Scientist: How does a small helical binder grip a surface where aromatic rings, charged groups and glycine-containing loops lie side by side? That is the problem posed by this site on an Immunity protein 35 domain-containing protein.

The target sequence is: MNVYEVAARLPDISVLRDRCRALAMLEAIVCPEWEFRYYSFDASWAPAKEMASMRDGSGDAYSIVFGPAGAFIRGFDHESPMSPVVVGGLWPGLVDTVPEVFQAHVDEPAFSFDGRLEATFVLWRQHHDDHWRTGTMELPPHAGHRESPDGAELLTILCDPGPNIYLAFAADYYEVALDTVAVSRLWTLHPLDGTTVTALNPDLTLADVRQDAEQTGYPVTHPRTIGQSDPLAGAT

The starting minibinder, 71 residues long, is: MTREDLERSARYKVYYFELAYEEYEETGDEDEFRRVLKGLKRDLKRLAKNFDSEEEFLEFMAEIAEEVLEE

Predicted starting complex, target first:
């Protein structure tokens, strides 16, 4: 898919945010070491702003900012013929039509390399819009390792209403066959409980990932009531 | 993918590995280097699917690496 096809298939801001949080919570459980996570989400990235991220470890990335005006997406495929390094600047039309309310993200140092936005695709949606927008561009002829020249296929996992792309990714990247029921529960933001955590990673308890759930804004079930004595709780 | 596409993608993997190794030598950041190796491993597994055998793929990668090292 190119960026125009992705813009047509991305869900609305609320659903996209939910999928980004589901991905980040799955990653926190499957890969407890944060530096090796492929997907992440920071619910406190900046005042009134949240950020979803992907870093593949081989030079590609995307970032999604959720804020008061809506959502802004930038992504970078380092092998793209549209890369700022290859072209000597941003691809013509990539950011020319970005609304002023999102201009701070175009200028964001965290999304920049060598003083310029590191991007081969950009999308945005204001809360009042009924569709995703992107730049008006002439895309180069496709001849590469991806289906399109812009690298927007990096967002395909977010276009899928189900978790099948994540299940295949985890089998490939983490070399684990995940419990499909547990993954599906997180994909729908079912409140996290200890049974689901342990089903995804037998080495973890709910307590081990509670801070990650807070960081991602993922809902957690209430703990058991402390005020009631369990006859078995004193046995140990 | 054409043969030219495969060669271009393989060169990117070799270049990125070399850059990551140089950065590791300068900084000692083993965790970042291991993260890059994990990402490259996945990318190489995907690239290898375009070949009839692991042996054919390894011979291909060896030729590309030799070309990159020769400048």
């Amino acid at each position: 898919m190119n960026v125009y096809e992705v813009a047509a298939r991305l869900p609305d801001i609320s659903v996209l945010r939910d999928r980004c949080r589901a991905l980040a919570m799955l990653e926190a459980i499957v890969c407890p070491e944060w530096e090796f996570r492929y997907y992440s989400f920071d619910a406190s990235w900046a005042p009134a702003k949240e950020m979803a991220s992907m870093r593949d470890g081989s030079g590609d990335a995307y970032s999604i900012v959720f804020g008061p005006a809506g959502a802004f997406i930038r992504g970078f495929d380092h092998e793209s013929p549209m890369s700022p390094v290859v072209v000597g600047g941003l691809w013509p039309g990539l950011v020319d039509t970005v609304p002023e309310v999102f201009q701070a993200h175009v200028d964001e140092p965290a999304f920049s390399f060598d003083g310029r936005l590191e991007a081969t695709f950009v999308l945005w949606r204001q809360h009042h819009d009924d569709h995703w927008r992107t730049g008006t561009m002439e895309l180069p002829p496709h001849a590469g390792h991806r289906e399109s020249p812009d690298g927007a296929e990096l967002l395909t996992i977010l276009c899928d209403p189900g978790p099948n792309i994540y299940l295949a990714f985890a089998a490939d990247y983490y070399e684990v066959a995940l419990d499909t029921v547990a993954v599906s529960r997180l994909w729908t933001l079912h409140p996290l409980d200890g049974t689901t955590v342990t089903a995804l990673n037998p080495d973890l308890t709910l307590a081990d990932v509670r801070q990650d759930a807070e960081q991602t804004g993922y809902p957690v079930t209430h703990p058991r009531t402390i005020g009631q004595s369990d006859p078995l709780a004193g046995a140990t | 993918m054409t043969r030219e596409d495969l060669e271009r993608s393989a060169r990117y993997k070799v270049y990125y590995f070399e850059l990551a190794y140089e950065e590791y030598e300068e900084t000692g950041d083993e965790d970042e280097f291991r993260r890059v190796l994990k990402g490259l491993k996945r990318d190489l597994k995907r690239l290898a699917k375009n070949f009839d055998s692991e042996e054919e793929f390894l011979e291909f990668m060896a030729e590309i690496a030799e070309e990159v090292l020769e400048e």

Colleague: Each side chain has to suit its own patch in both shape and charge. All structures and outcomes here are computed rather than measured, so real binding may differ.

Scientist: Does changing the binder's arginine 42 to tyrosine improve binding, or is it a liability?

Colleague: It improves predicted binding, and the variant becomes the current lead. On helix 2, Arg42 hydrogen-bonds to target Tyr38, forms a salt bridge with Asp172 and rests against Phe169 and Tyr173. Tyrosine gives up the polar bonds and packs against all four, which suggests that a ring suits this largely aromatic patch.

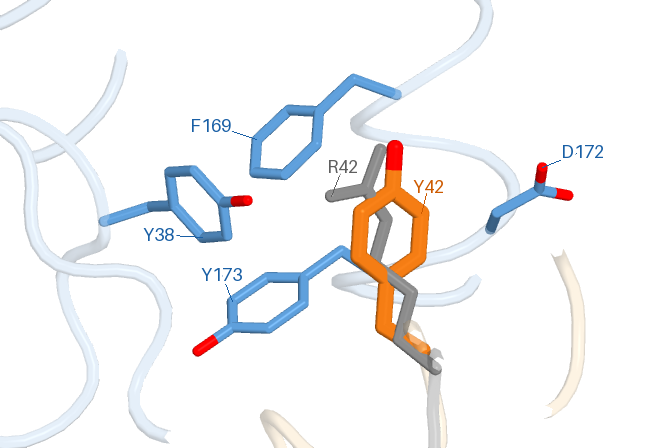
Arginine 42 to tyrosine, with the old side chain gray, the new one orange, and target Tyr38, Phe169, Asp172 and Tyr173 blue. Dashes in these pictures mark polar contacts in a single prediction; the text goes by what most predictions agree on, which may be fewer bonds.

Scientist: Should I expect tyrosine 12 to histidine to leave binding intact, or change it?

Colleague: Expect a change, much for the worse. Tyr12, on helix 1, lies against target His78 and Glu79, whereas histidine touches only Glu79. Binder Asp43 also ends up near the like-charged target Asp60. The smaller ring probably covers this loop less well, and tyrosine stays.

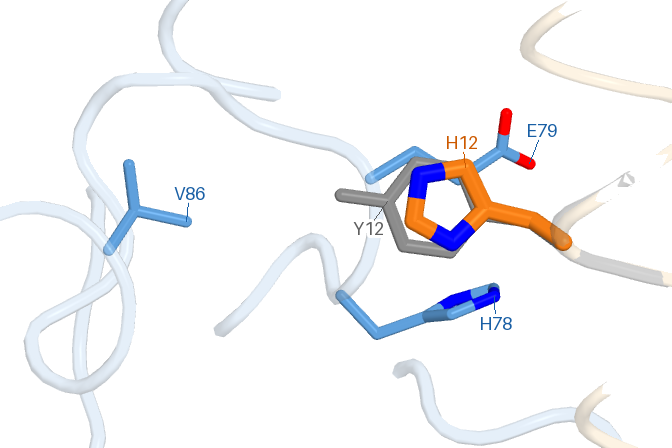
Tyrosine 12 to histidine, with target His78, Glu79 and Val86.

Scientist: Does arginine 35 to phenylalanine undermine what the current lead does well?

Colleague: No, it builds on it with a large predicted gain and is carried forward. Arg35, on helix 2, touches target Glu35 and Arg55, putting two positive charges together. Phenylalanine settles against target Phe36, Arg55, Asp56 and Gly57. Nearby, binder Asp31 gains contact with target Phe36, binder Lys38 loses both that contact and its hydrogen bond to target Tyr173, and binder Tyr42 parts from target Tyr38. Broader packing and relief from repulsion apparently outweigh those losses.

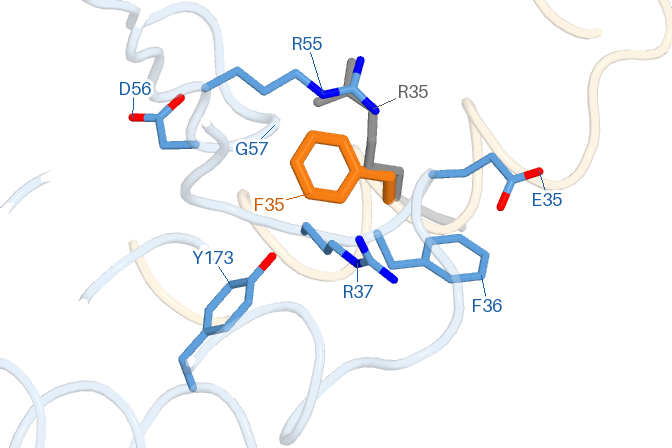
Arginine 35 to phenylalanine, with target Glu35, Phe36, Arg55, Asp56 and Gly57.

Scientist: Is it correct that the arginine 46 to lysine variant outperforms the current lead?

Colleague: No, predicted performance is on par, so arginine remains. Neither side chain makes a lasting contact with the target from this helix 2 position, and the charge is unchanged.

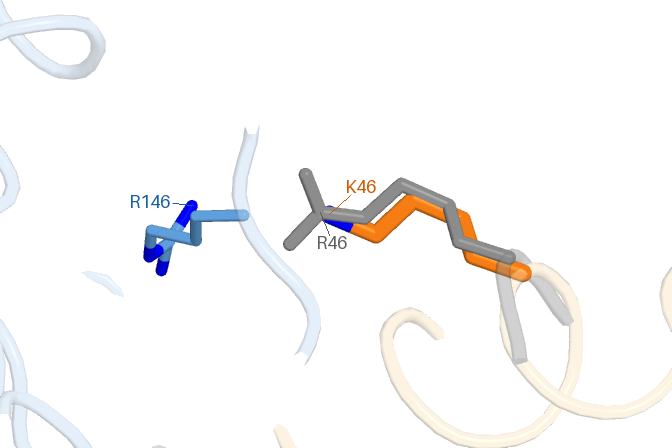
Arginine 46 to lysine, with target Arg146.

Scientist: Tell me whether aspartate 43 to lysine favours or disfavours binding.

Colleague: It disfavours binding in the prediction and is dropped. Asp43, on helix 2, hydrogen-bonds to target Ser58 but sits near the negative Asp56. Lysine keeps a bond to Ser58 and adds salt bridges to target Asp56 and Asp60. That looks more favourable, so the contacts don't explain the result.

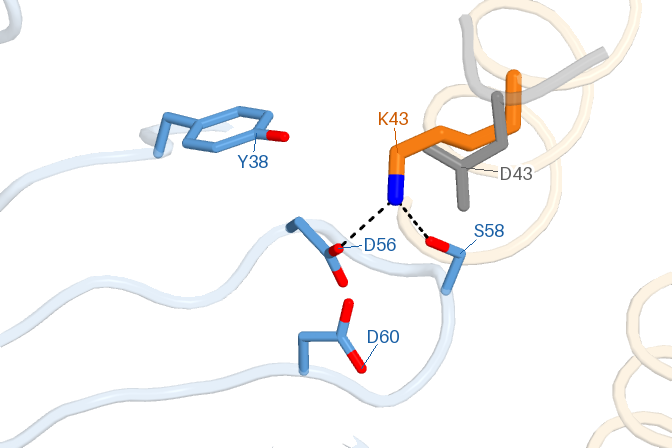
Aspartate 43 to lysine, with target Tyr38, Asp56, Ser58 and Asp60.

Scientist: Does lysine 45 to histidine disrupt association with the target?

Colleague: Yes, modelled association weakens. From helix 2, Lys45 hydrogen-bonds to the backbone of target Asp172 and pairs with the charge of Glu175. Histidine holds neither, plausibly because it is shorter and mostly uncharged. Lysine is retained.

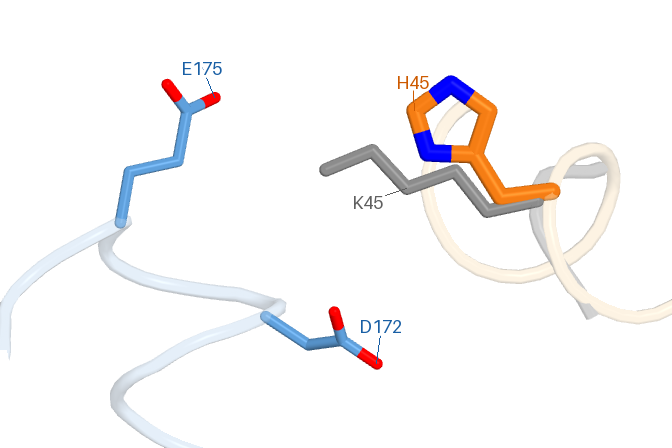
Lysine 45 to histidine, with target Asp172 and Glu175.

Scientist: Is leucine 40 to valine an improvement or a liability?

Colleague: It's a predicted liability, so leucine stays. Both residues touch target Ser58 from helix 2, leaving no obvious cause at the interface. Valine is shorter and less suited to helices, so it may support the binder's own structure less well.

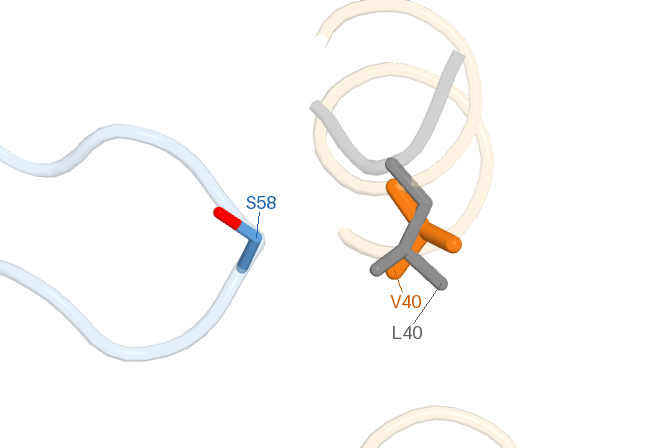
Leucine 40 to valine, with target Ser58.

Scientist: Would glutamate 32 to aspartate leave binding intact, or change it?

Colleague: It changes computed binding for the worse. Glu32, on helix 2, forms a salt bridge with target Arg55, while aspartate finds no stable partner. It has the same charge but is one carbon shorter, so reach seems to matter. The lead keeps glutamate.

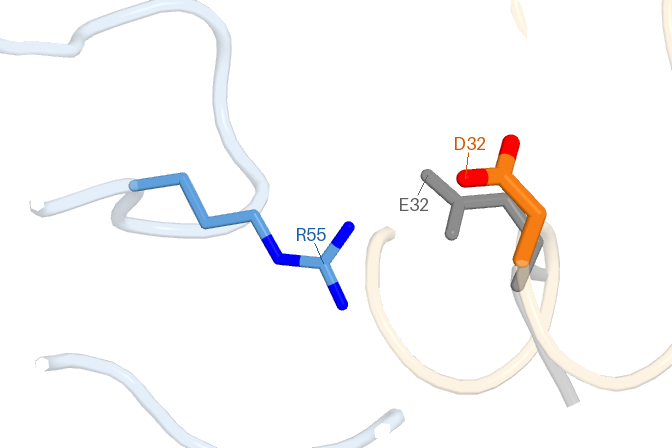
Glutamate 32 to aspartate, with target Arg55.

Scientist: Does aspartate 5 to leucine undermine the current lead?

Colleague: Yes, it is predicted to, and it is set aside. Both side chains lie against target Gly144 from helix 1, so the contacts offer no clear reason. Perhaps a small polar group suits the loop backbone better than a hydrophobic one.

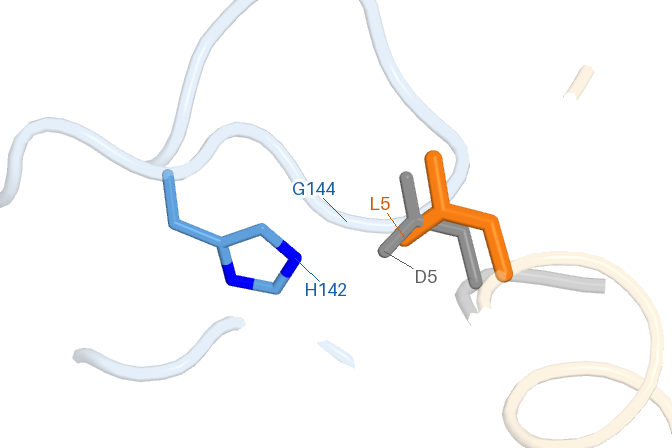
Aspartate 5 to leucine, with target His142 and Gly144.

Scientist: Is it fair to say that arginine 34 to tryptophan outperforms the current lead?

Colleague: No, expected binding is about equal, and arginine stays. Either residue leans on target Phe36 from helix 2. Binder Asp5 picks up a hydrogen bond to target His142, but the variant shows no net benefit. Placing one ring beside another doesn't guarantee a gain.

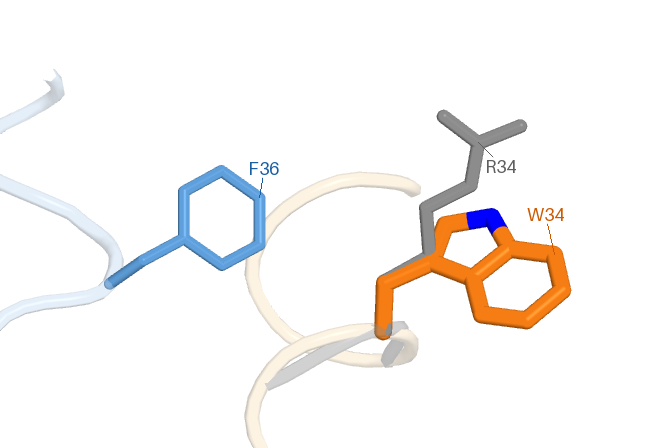
Arginine 34 to tryptophan, with target Phe36.

Scientist: Does leucine 19 to lysine favour or disfavour binding?

Colleague: It does neither in the prediction, and isn't adopted. Neither residue engages the target consistently from this spot on helix 1, which may be why the added charge is tolerated. The bond from binder Asp5 to target His142 appears in this step too.

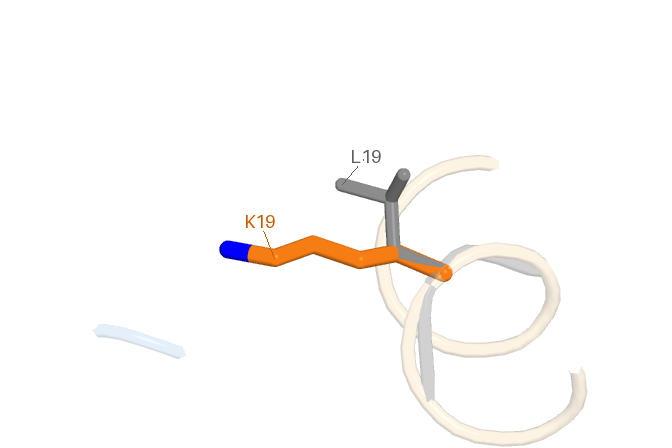
Leucine 19 to lysine, with no target residue near enough to draw.

Scientist: Does returning tyrosine 42 to arginine disrupt association?

Colleague: Yes, predicted association suffers, so tyrosine stays. Arginine recovers its hydrogen bond to target Tyr38 and its salt bridge with Asp172. Binder Lys13 and Lys38 gain hydrogen bonds to target His78 and Tyr173 respectively, while binder Asp43 comes near the negative target Glu79. Tyrosine is preferred both with and without binder Phe35, which suggests that ring packing is worth more here than the extra polar bonds.

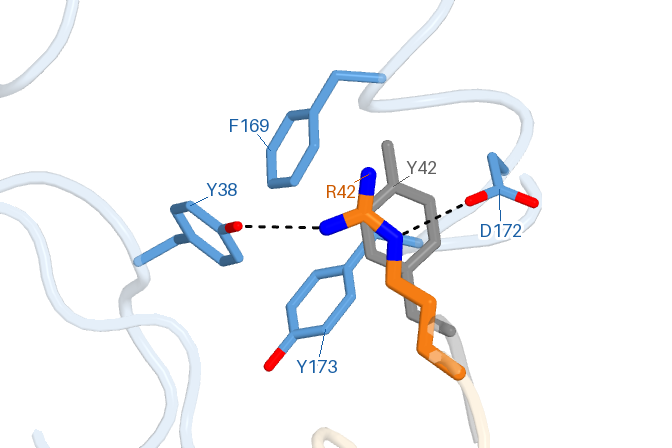
Tyrosine 42 to arginine, with target Tyr38, Phe169, Asp172 and Tyr173.

Scientist: Does aspartate 31 to asparagine improve binding, or is it a liability?

Colleague: Neither; it's predicted to be neutral. Asp31, on helix 2, touches target Phe36 near the like-charged Glu35. Asparagine keeps the Phe36 contact, and both packs against Glu35 and hydrogen-bonds to it. Water may already soften the repulsion, leaving little to gain. Aspartate remains.

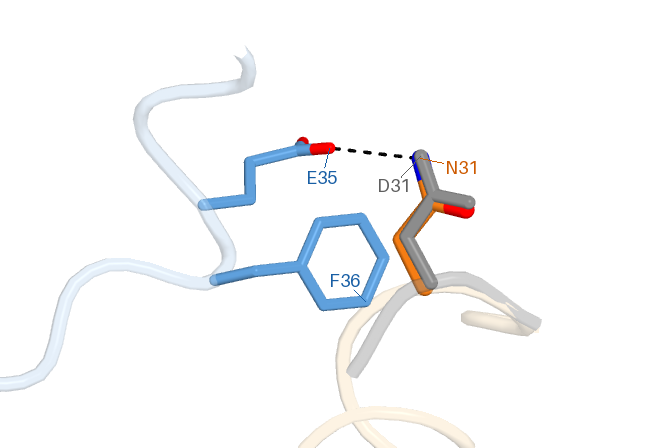
Aspartate 31 to asparagine, with target Glu35 and Phe36.

Scientist: Should I expect arginine 8 to tyrosine to leave binding intact, or change it?

Colleague: Expect a change for the better, and this substitution joins the lead. Arg8, on helix 1, only grazes target Glu79 and Pro81. Tyrosine hydrogen-bonds to the backbone of Glu79 and nestles against Glu79, Ala143 and Gly144. Binder Ser9 also gains hydrogen bonds to target His145, and binder Lys38 regains its bond to the backbone of target Tyr173. By spanning two target loops, the ring may seat the helix more firmly.

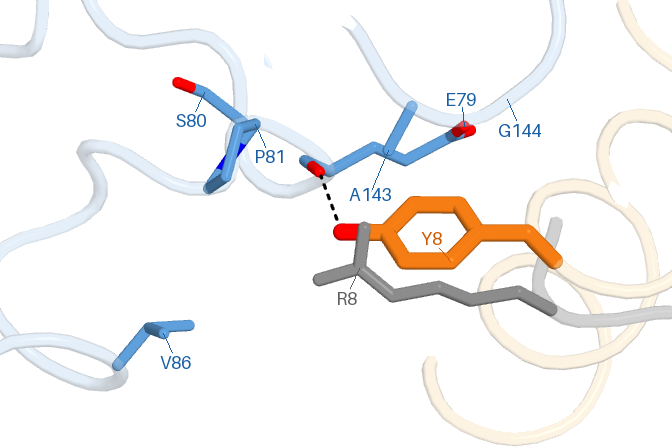
Arginine 8 to tyrosine, with target Glu79, Pro81, Ala143 and Gly144.

Scientist: Does lysine 38 to arginine undermine what the current lead does well?

Colleague: No, it keeps pace in predicted binding, and lysine stays. Lys38, on helix 2, rests on target Tyr173 and hydrogen-bonds to its backbone. Arginine still touches Tyr173 but exchanges the bond for contact with target Phe36, apparently an even trade.

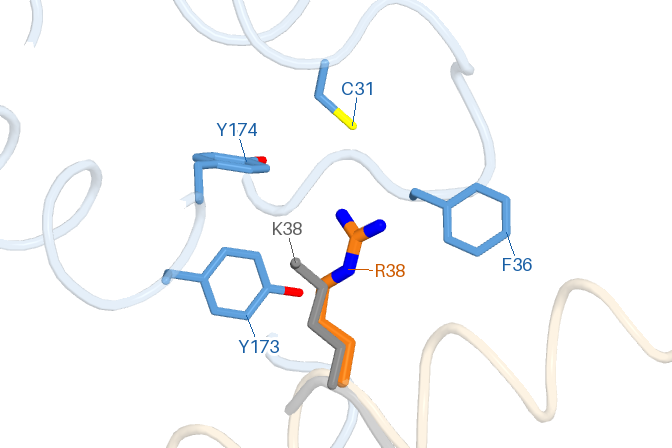
Lysine 38 to arginine, with target Phe36, Tyr173 and Tyr174.

Scientist: Which design comes out best overall?

Colleague: The one combining arginine 42 to tyrosine, arginine 35 to phenylalanine and arginine 8 to tyrosine. It is predicted to bind far better than the starting design, and its interface is modelled with confidence.

Its sequence is: MTREDLEYSARYKVYYFELAYEEYEETGDEDEFRFVLKGLKYDLKRLAKNFDSEEEFLEFMAEIAEEVLEE

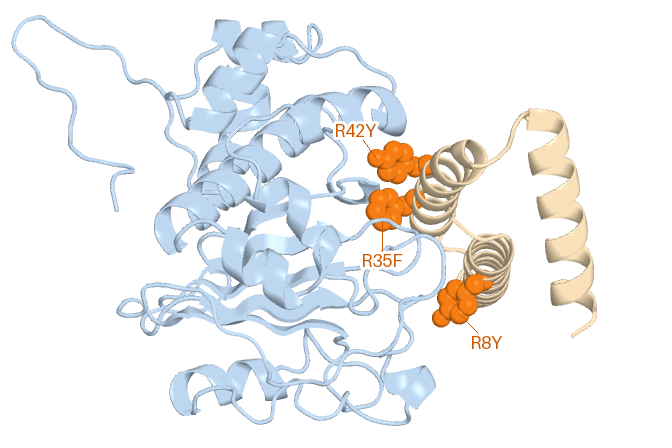
The whole final complex, with the target pale blue, the binder pale orange and the side chains that differ from the start as orange spheres.

Scientist: So what does this target want from a binder?

Colleague: The predictions favour aromatic rings over arginine at three binder positions. Phe35 gives the largest gain, against target Phe36 and the stretch from Arg55 to Gly57. Tyr42 covers target Phe169, Asp172 and Tyr173, while Tyr8 links the target loops around Glu79 and Gly144. They also strongly favour tyrosine over histidine at binder position 12, beside target His78 and Glu79.

Around these rings, they favour charged side chains long enough to reach their partners: binder Glu32 for target Arg55, and binder Lys45 for the backbone of target Asp172. Binder positions 19, 31, 34, 38 and 46 each tolerate the one alternative tried, without benefit.

The predictions argue against shortening binder Glu32, Leu40 or Lys45, and against replacing Asp5 with leucine or Asp43 with lysine. They also warn against choosing a side chain for its salt bridges alone, since binder Arg42 and Lys43 both make them and still give weaker predicted binding.